# Fitting an antibody to a site of charges and rings

How can a binder satisfy exposed charges while also covering greasy side chains? The target, a putative phage metallopeptidase domain-containing protein from the Microgenomates group, presents arginines, lysines and histidines beside aromatic and aliphatic patches. Covering those patches can pay, but burying a charge without a partner is costly.

The binder is an antibody Fv. All structures and outcomes here are computed, and none has been measured.

Target sequence: MKRKSSKVLWIDAPDIKARIEHLVEKASIDWVHTERIACVRSGNSSARAYARIWGLNQVWQQVLDVPSYYCIEVLSEKFDHLPEHHKDEILLHELAHIPRTFSGALTPHTRRGKGSFHDKLKQMIAAYARSFR

Starting binder: VH: EVKLVESGGGLVKPGGSLKLSCAASGFTLSDYEMSWVRQTADKRLEWVASIDDVGYLEYSGSVKGRFTISRDIARNILYLQMSSLRSEDTAMYYCARLPTDLGYFAHWGQGTLVTVSS VL: DVVVTQTPLSLPVSLGDQASISCRSSEVYEYLKDLNLLEWYLQKPGQSPKLLIYKASNRAPGVPDRFSGSGSGTDFTLKISRVEAEDLGVYYCFDNSWESPKFGGGTKLEIK

Predicted complex (target, then binder):
Amino acid sequence: MKRKSSKVLWIDAPDIKARIEHLVEKASIDWVHTERIACVRSGNSSARAYARIWGLNQVWQQVLDVPSYYCIEVLSEKFDHLPEHHKDEILLHELAHIPRTFSGALTPHTRRGKGSFHDKLKQMIAAYARSFR
Amino acid sequence: EVKLVESGGGLVKPGGSLKLSCAASGFTLSDYEMSWVRQTADKRLEWVASIDDVGYLEYSGSVKGRFTISRDIARNILYLQMSSLRSEDTAMYYCARLPTDLGYFAHWGQGTLVTVSS
Amino acid sequence: DVVVTQTPLSLPVSLGDQASISCRSSEVYEYLKDLNLLEWYLQKPGQSPKLLIYKASNRAPGVPDRFSGSGSGTDFTLKISRVEAEDLGVYYCFDNSWESPKFGGGTKLEIK
């Protein structure tokens, strides 16, 4: 069903920020600098995705004289009603896009199955699960 | 009425380039996730690329680095720029608005044929 | 590697028969298995694919109730309770639950 006449609006999401900080700590994602991750939520999006990640590209870092940043966006209509464990796994999926260099670039998806992205995500989910014992 | 019309297909040699167009009418293209899907001669279907309502891009592994999806919002046209073409890229290319979990109808164009041959 | 497998590849039927088509994914991400983002399409000769089922079990508007989808996780089924002549063509499942979505290989429904 077509969504009526609204632009996508991005609103600060401090609840998602807190959740990201928790995930990074508990899964020991030590290459992620949470102080340089903005978290937002959007409404009125017609995308398939539950979340998106945006990186500040290197030319803009140079032009604006700022370090690398990332923005994690959740799509409210799809994300907000999910069980908490699904929310965690979706956010870990977005964090898996962040390369160890934290450069503002994004690690692309490989195809499904055995591959660097899929294996990285599985390891991160397992690390998070182990952190509770 | 939603309508999608592809164009720009043709015969091209391996290593060549081609740009496909998809003219959309009956809706604002930039309000929706749009996809390219291709069908090879053996009737197999393969999702190729998508661009969503805020410009977020996804590519299949088979075309990543060689194909670029884009759009002209003012003209309501979706594009697929194909480079470094291979014989396995030979297919009917469809422009599609595919369903989301919000229950949208799928709308597919009629397709445009790309043949990559010596 | 993730593979989406449809069976059978060819399904000869008589008009009025029940038909059943299976779709299986070789892997599923744990966090995606409960979302059931699987679609079924019918492509009739000379036409582009038409959506029949979305989210595993929801019929698209205008699709007759003789079509039903079921399943979850890695295993999904499309059933046609009484095949009619307009149902002939190639059926595809589409696993839309992955970052790189995949179609099944297709099932040709044909008159024996």

Numbering runs sequentially along each chain, not by an antibody scheme. Binder residues are marked heavy or light, and unmarked residues belong to the target. Each variant is built on and compared with the reference, the best design so far.

## Variant 1

Q: What is your verdict on heavy p.Glu33Tyr + light p.Tyr31Lys: tighter, looser or the same binding?

A: Far looser, by prediction. In the reference, heavy Glu33 forms a salt bridge with target Arg48, while light Tyr31 rests against Glu89, Ile90, His93 and Leu121. Losing either the acid or the ring could be responsible. The starting design stays.

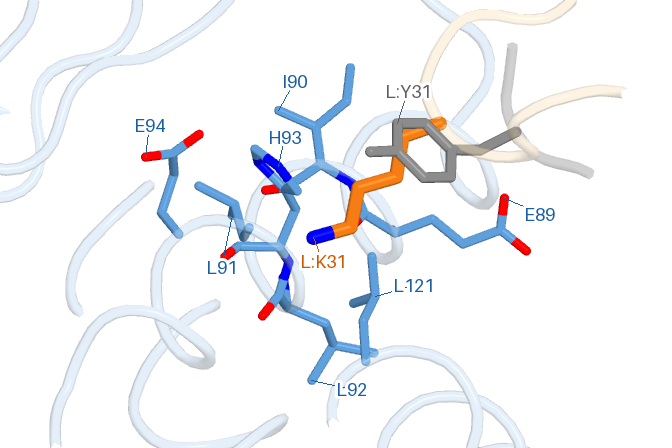
Light p.Tyr31Lys is overlaid on the reference pose, with the old side chain gray, the new one orange, and target residues including Glu89, Ile90 and His93 blue. Dashes in these pictures mark polar contacts in a single prediction; the text follows the consensus of the predictions, so the two can differ.

## Variant 2

Q: Does light p.Tyr29Phe + light p.Trp98Tyr retain, exceed or fall short of the reference's binding?

A: It is predicted to exceed it. Light Phe29 gives up a hydrogen bond to His118 but extends its packing from His118 and Leu121 to Lys122 and Ile125. Light Tyr98 meets Ala49, Tyr50 and His93, whereas the tryptophan only grazes Arg48. Either gain may matter, and both edits carry forward.

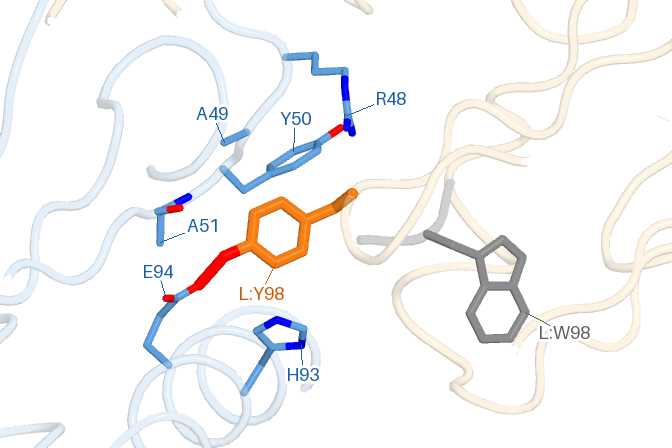
Light p.Trp98Tyr appears near target Ala49, Tyr50 and His93, with the old binder overlaid on the new pose.

## Variant 3

Q: What follows for target engagement from heavy p.Val54Gln + heavy p.Asp101Trp?

A: Much weaker engagement is expected. Heavy Val54 nestles among Val8, Trp10, Arg52 and Trp54, where polar glutamine may fit poorly. Heavy Asp101 hydrogen-bonds to Tyr50 and pairs with Lys78, in a space perhaps too tight for tryptophan. Neither edit is kept.

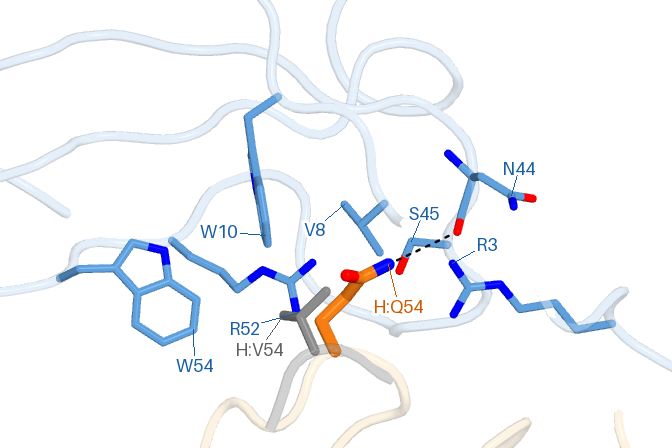
Heavy p.Val54Gln is shown with target Val8, Trp10, Arg52 and Trp54.

## Variant 4

Q: What would you expect heavy p.Asp101Phe + light p.Tyr98Trp to do to binding strength, if anything?

A: Weaken it greatly, according to the prediction. Light Trp98 is already accommodated in the starting design, so suspicion falls on heavy Phe101, a large ring replacing a small acid beside Tyr50 and Lys78. The reference stands.

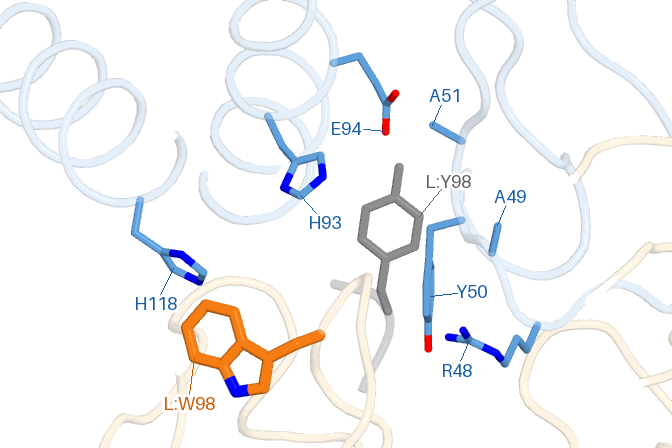
Light p.Tyr98Trp is overlaid on the reference pose near target Arg48, Tyr50 and His93.

## Variant 5

Q: Does heavy p.Tyr32Leu + heavy p.Asp52Asn + heavy p.Tyr59Met + light p.Tyr98Arg hurt binding?

A: Yes, predicted binding suffers badly. The heavy tyrosines only skim the target, but heavy Asp52 forms a salt bridge with Arg52. Neutralizing it while swapping the light Tyr98 ring for a cation plausibly suits this arginine-bearing surface poorly. All are dropped.

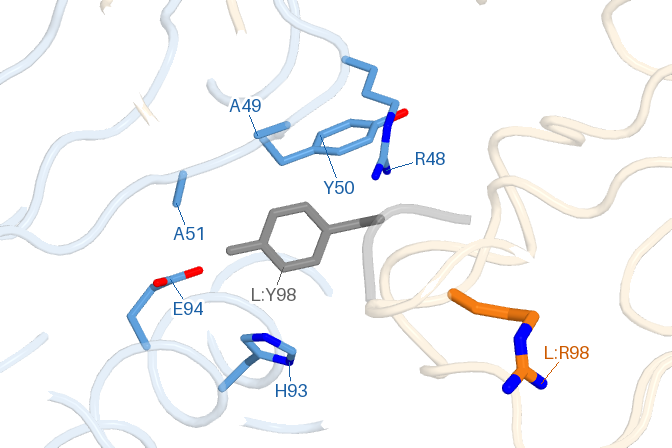
Light p.Tyr98Arg is overlaid on the reference pose near target Arg48, Tyr50 and His93.

## Variant 6

Q: Is binding tighter, looser or the same with heavy p.Asp101Tyr + light p.Tyr31Phe?

A: Much looser, as modelled. In the current reference, light Tyr31 hydrogen-bonds to His93, which a phenylalanine side chain cannot do. Heavy position 101 also receives another bulky ring, so the causes cannot be separated. The reference holds.

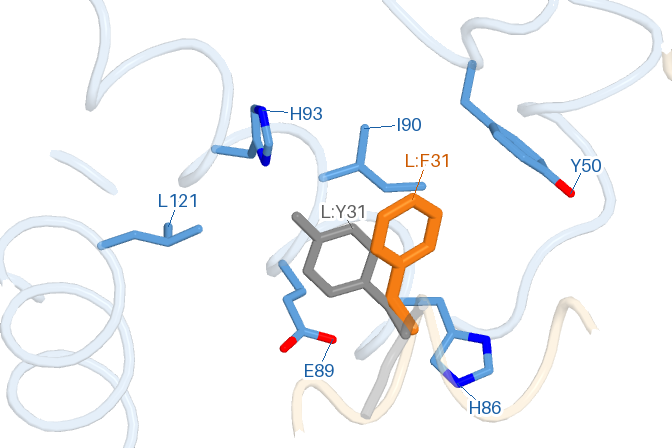
Light p.Tyr31Phe is shown with target His86, Glu89, Ile90 and His93.

## Variant 7

Q: Does heavy p.Tyr56Ile + heavy p.Leu102Lys + light p.Asn96Glu + light p.Tyr98Leu match, exceed or fall short of the reference?

A: Its computed binding falls far short. Heavy Tyr56 lies along the strand from Arg52 to Trp54 and hydrogen-bonds to the Ile53 backbone. The edits remove that ring and light Tyr98's, and put a lysine beside Lys78. Any of these may cost more than altering light Asn96, whose contact with Arg48 is marginal. None is kept.

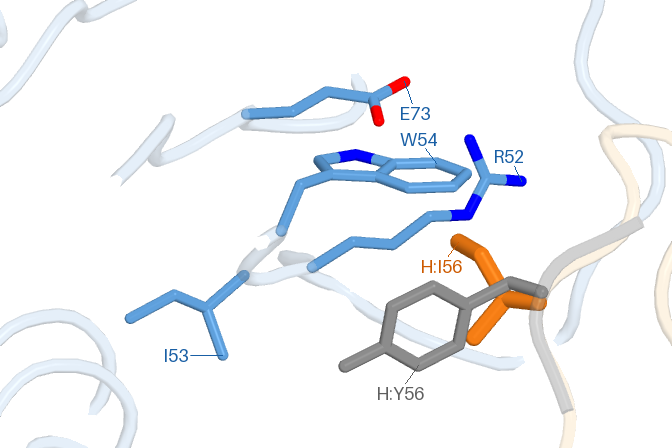
Heavy p.Tyr56Ile is overlaid on the reference pose beside target Arg52, Ile53 and Trp54.

## Variant 8

Q: How does light p.Asp34Ser + light p.Tyr98Trp affect target engagement?

A: Stronger engagement is predicted. Light Ser34 loses the aspartate's hydrogen bond to His86. Light Trp98, however, keeps the tyrosine's partners and adds Arg48 and Ile90, while light Tyr31 regains a backbone hydrogen bond to Glu89. Broader packing may explain the gain. The same tryptophan makes little contact in the starting design, so context appears to matter. Both edits enter the reference.

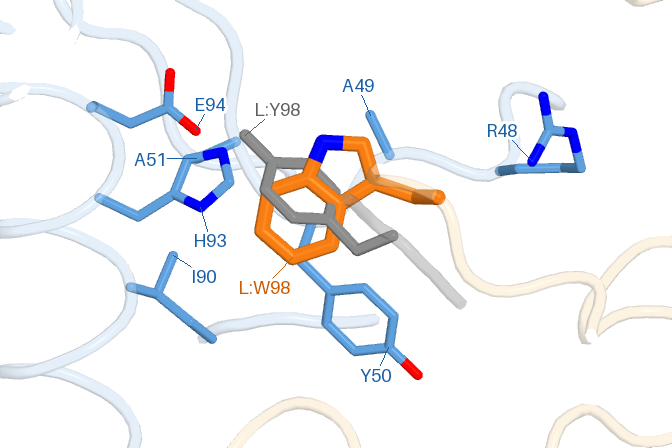
Light p.Tyr98Trp is shown with target Arg48, Tyr50, Ile90 and His93.

## Variant 9

Q: What, if anything, should heavy p.Asp101Phe + light p.Leu35Gly do to binding strength?

A: It is expected to weaken it sharply. Heavy Asp101 and light Leu35 both touch Tyr50, so the edits may crowd that ring in one place and leave a gap in another. Both are discarded.

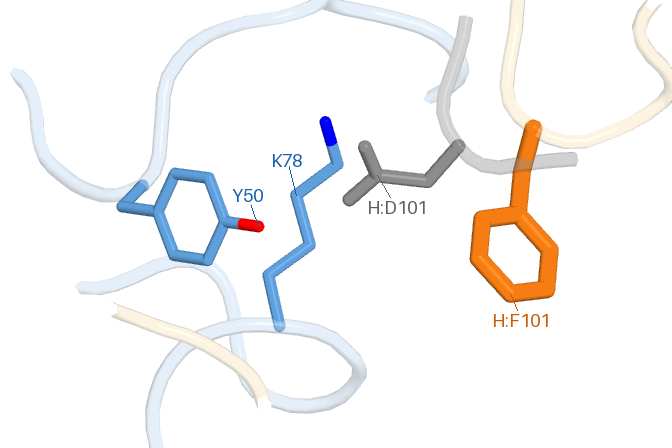
Heavy p.Asp101Phe is overlaid on the reference pose near target Tyr50 and Lys78.

## Variant 10

Q: Is binding harmed by heavy p.Ser50Lys + heavy p.Val54Phe + light p.Val28Ile + light p.Leu35Val?

A: Yes, severely, in the prediction. Heavy Lys50 may repel Arg48, heavy Phe54 may overfill the valine's niche by Trp10, and light Val35 may not reach Tyr50. Light Val28 only brushes Lys122. The reference is unchanged.

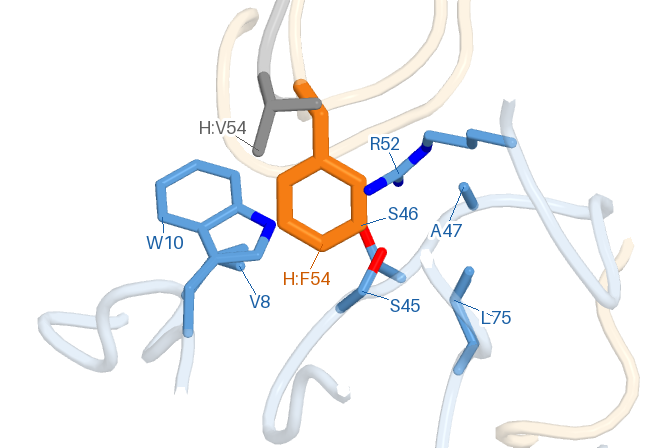
Heavy p.Val54Phe is overlaid on the reference pose among target Val8, Trp10 and Arg52.

## Variant 11

Q: How do you judge heavy p.Ser50Thr + heavy p.Asp101Pro: tighter, looser or the same?

A: Far looser, as computed. Heavy Ser50 hardly reaches Arg48, and threonine is a modest change. Proline removes the acid facing Tyr50 and Lys78 and, perhaps more importantly, constrains the heavy CDR3 backbone. Neither edit survives.

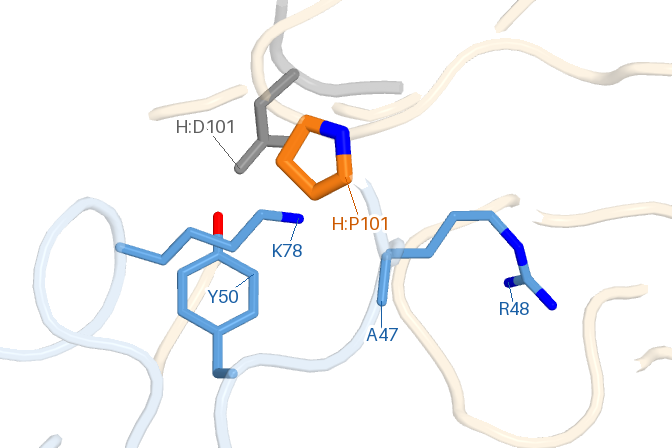
Heavy p.Asp101Pro is overlaid on the reference pose near target Arg48, Tyr50 and Lys78.

## Variant 12

Q: Does heavy p.Glu58Gln + heavy p.Asp101Phe + heavy p.Gly103Tyr + light p.Ser34Asp retain, exceed or fall short of the reference's binding?

A: It is predicted to fall far short. Heavy Glu58 only skims His109, and light Asp34 is tolerated in earlier references. The added rings in heavy CDR3 are likelier causes, although heavy Gly103 has no stable target contact to lose. The reference remains.

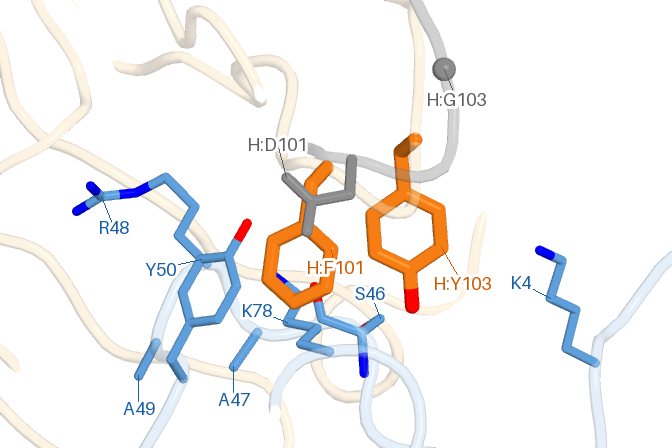
Heavy p.Asp101Phe + heavy p.Gly103Tyr is overlaid on the reference pose near target Ser46, Tyr50 and Lys78.

## Variant 13

Q: What do you predict for engagement with heavy p.Glu33Leu + heavy p.Thr100Glu + light p.Tyr31Gly + light p.Asn96Ser?

A: Modelled engagement is much weaker. Heavy Glu33, heavy Thr100 and light Asn96 all engage Arg48, while light Tyr31 covers the helix bearing Glu89 and His93. The edits probably disrupt both regions and are set aside.

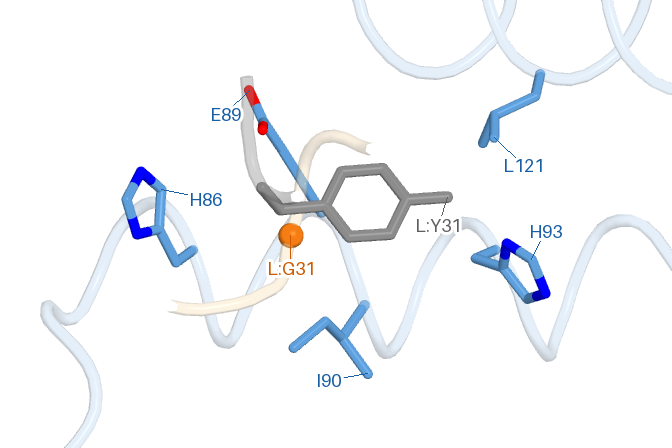
Light p.Tyr31Gly is overlaid on the reference pose beside target Glu89, Ile90 and His93.

## Variant 14

Q: What change in binding, if any, would you expect from heavy p.Glu58Gln + heavy p.Asp101Phe + light p.Glu30Lys + light p.Ser34Asp?

A: A large predicted weakening. Heavy Glu58, light Glu30 and light Ser34 make only glancing contacts. Heavy Phe101, replacing the partner of Tyr50 and Lys78, is again the suspect, though not tested alone. Nothing carries forward.

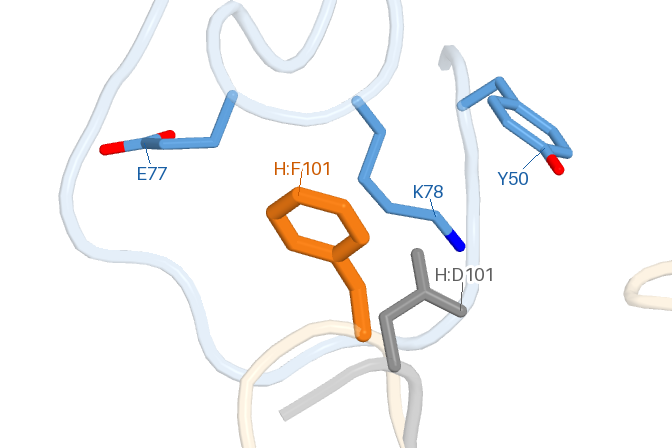
Heavy p.Asp101Phe is shown with target Tyr50, Glu77 and Lys78.

## Variant 15

Q: Does heavy p.Tyr32Lys + heavy p.Ser50Lys + heavy p.Thr100Arg + light p.Pro101Leu hurt binding?

A: Yes, computed binding drops steeply. Heavy Thr100 lies against Arg48, and the other replaced residues lightly touch Ser46 or Arg48. Clustering positive charges around that arginine likely causes repulsion. The reference stays.

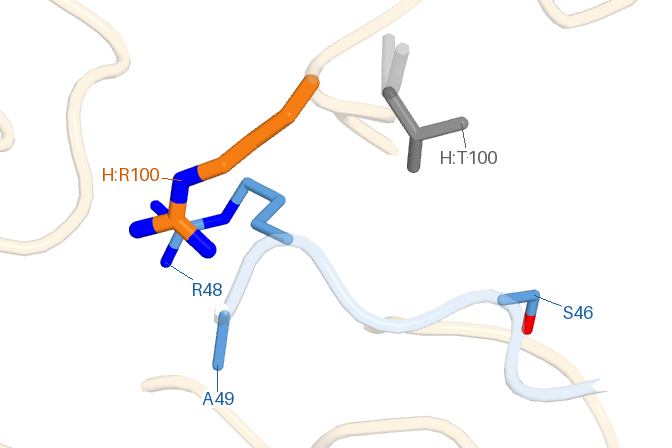
Heavy p.Thr100Arg is overlaid on the reference pose near target Ser46, Arg48 and Ala49.

## Variant 16

Q: What is your verdict on heavy p.Asp101Gly + heavy p.Gly103Asn + light p.Ser34Asp + light p.Leu37His: tighter, looser or the same?

A: Tighter, by prediction. Heavy Gly101 lets go of Tyr50 and Lys78, but both find other hydrogen bonds: Tyr50 with light His37, at a previously unengaged position, and Lys78 with the heavy Thr100 backbone. Light Asp34 restores the bond to His86. Heavy Asn103 now grazes Ser46, which loses hydrogen bonding from heavy Asp31 and part of that from heavy Asp53.

The salt bridge to Lys78 is therefore dispensable in this setting, suggesting that bulk or rigidity troubles the earlier replacements. No edit can take sole credit, and all are kept.

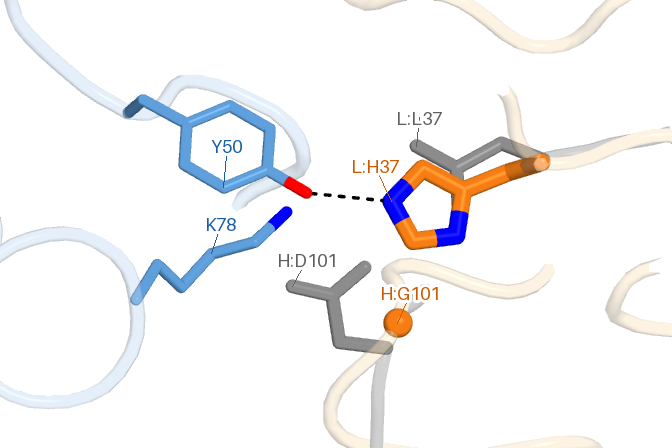
Heavy p.Asp101Gly + light p.Leu37His is shown with target Tyr50 and Lys78.

## The resulting design

Variant 16 is the best overall, with far better predicted binding than the start. Its net edits are heavy p.Asp101Gly + heavy p.Gly103Asn + light p.Tyr29Phe + light p.Leu37His.

Final binder: VH: EVKLVESGGGLVKPGGSLKLSCAASGFTLSDYEMSWVRQTADKRLEWVASIDDVGYLEYSGSVKGRFTISRDIARNILYLQMSSLRSEDTAMYYCARLPTGLNYFAHWGQGTLVTVSS VL: DVVVTQTPLSLPVSLGDQASISCRSSEVFEYLKDLNHLEWYLQKPGQSPKLLIYKASNRAPGVPDRFSGSGSGTDFTLKISRVEAEDLGVYYCFDNSWESPKFGGGTKLEIK

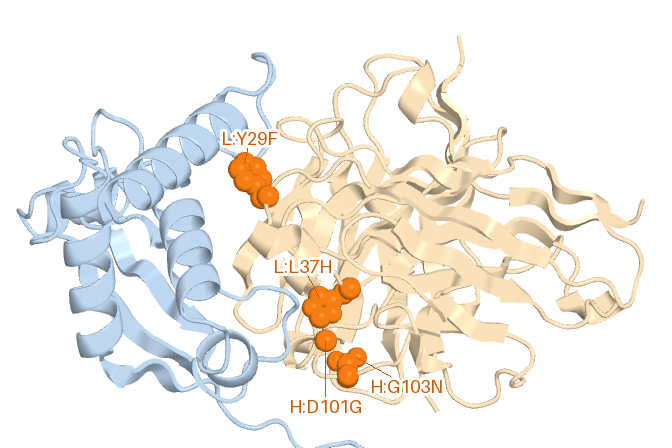
The final complex shows the target in pale blue and the binder in pale orange, with side chains that differ from the start as orange spheres.

## What this target wants

These lessons are inferences, since edits always come in groups and the rejected variants yield no reliable bound structure.

On the heavy chain, the predictions favor acids facing the target's arginines: heavy Glu33 for Arg48, and heavy Asp52 and heavy Asp53 for Arg52. Compact, nonpolar heavy Val54 suits the niche by Trp10, and aromatic heavy Tyr56 suits the adjoining strand.

On the light chain, they favor rings against the helices: light Phe29 from His118 to Ile125, light Tyr31 with its hydroxyl for His93, and light Trp98 spanning Tyr50 and His93. Around Tyr50, they favor hydrophobic light Leu35 and a hydrogen-bonding partner, either heavy Asp101 or light His37 alongside heavy Gly101.

They disfavor designs that add positive charge near Arg48 or Lys78, put aromatics or proline at heavy position 101, enlarge heavy Val54, or replace light Tyr31.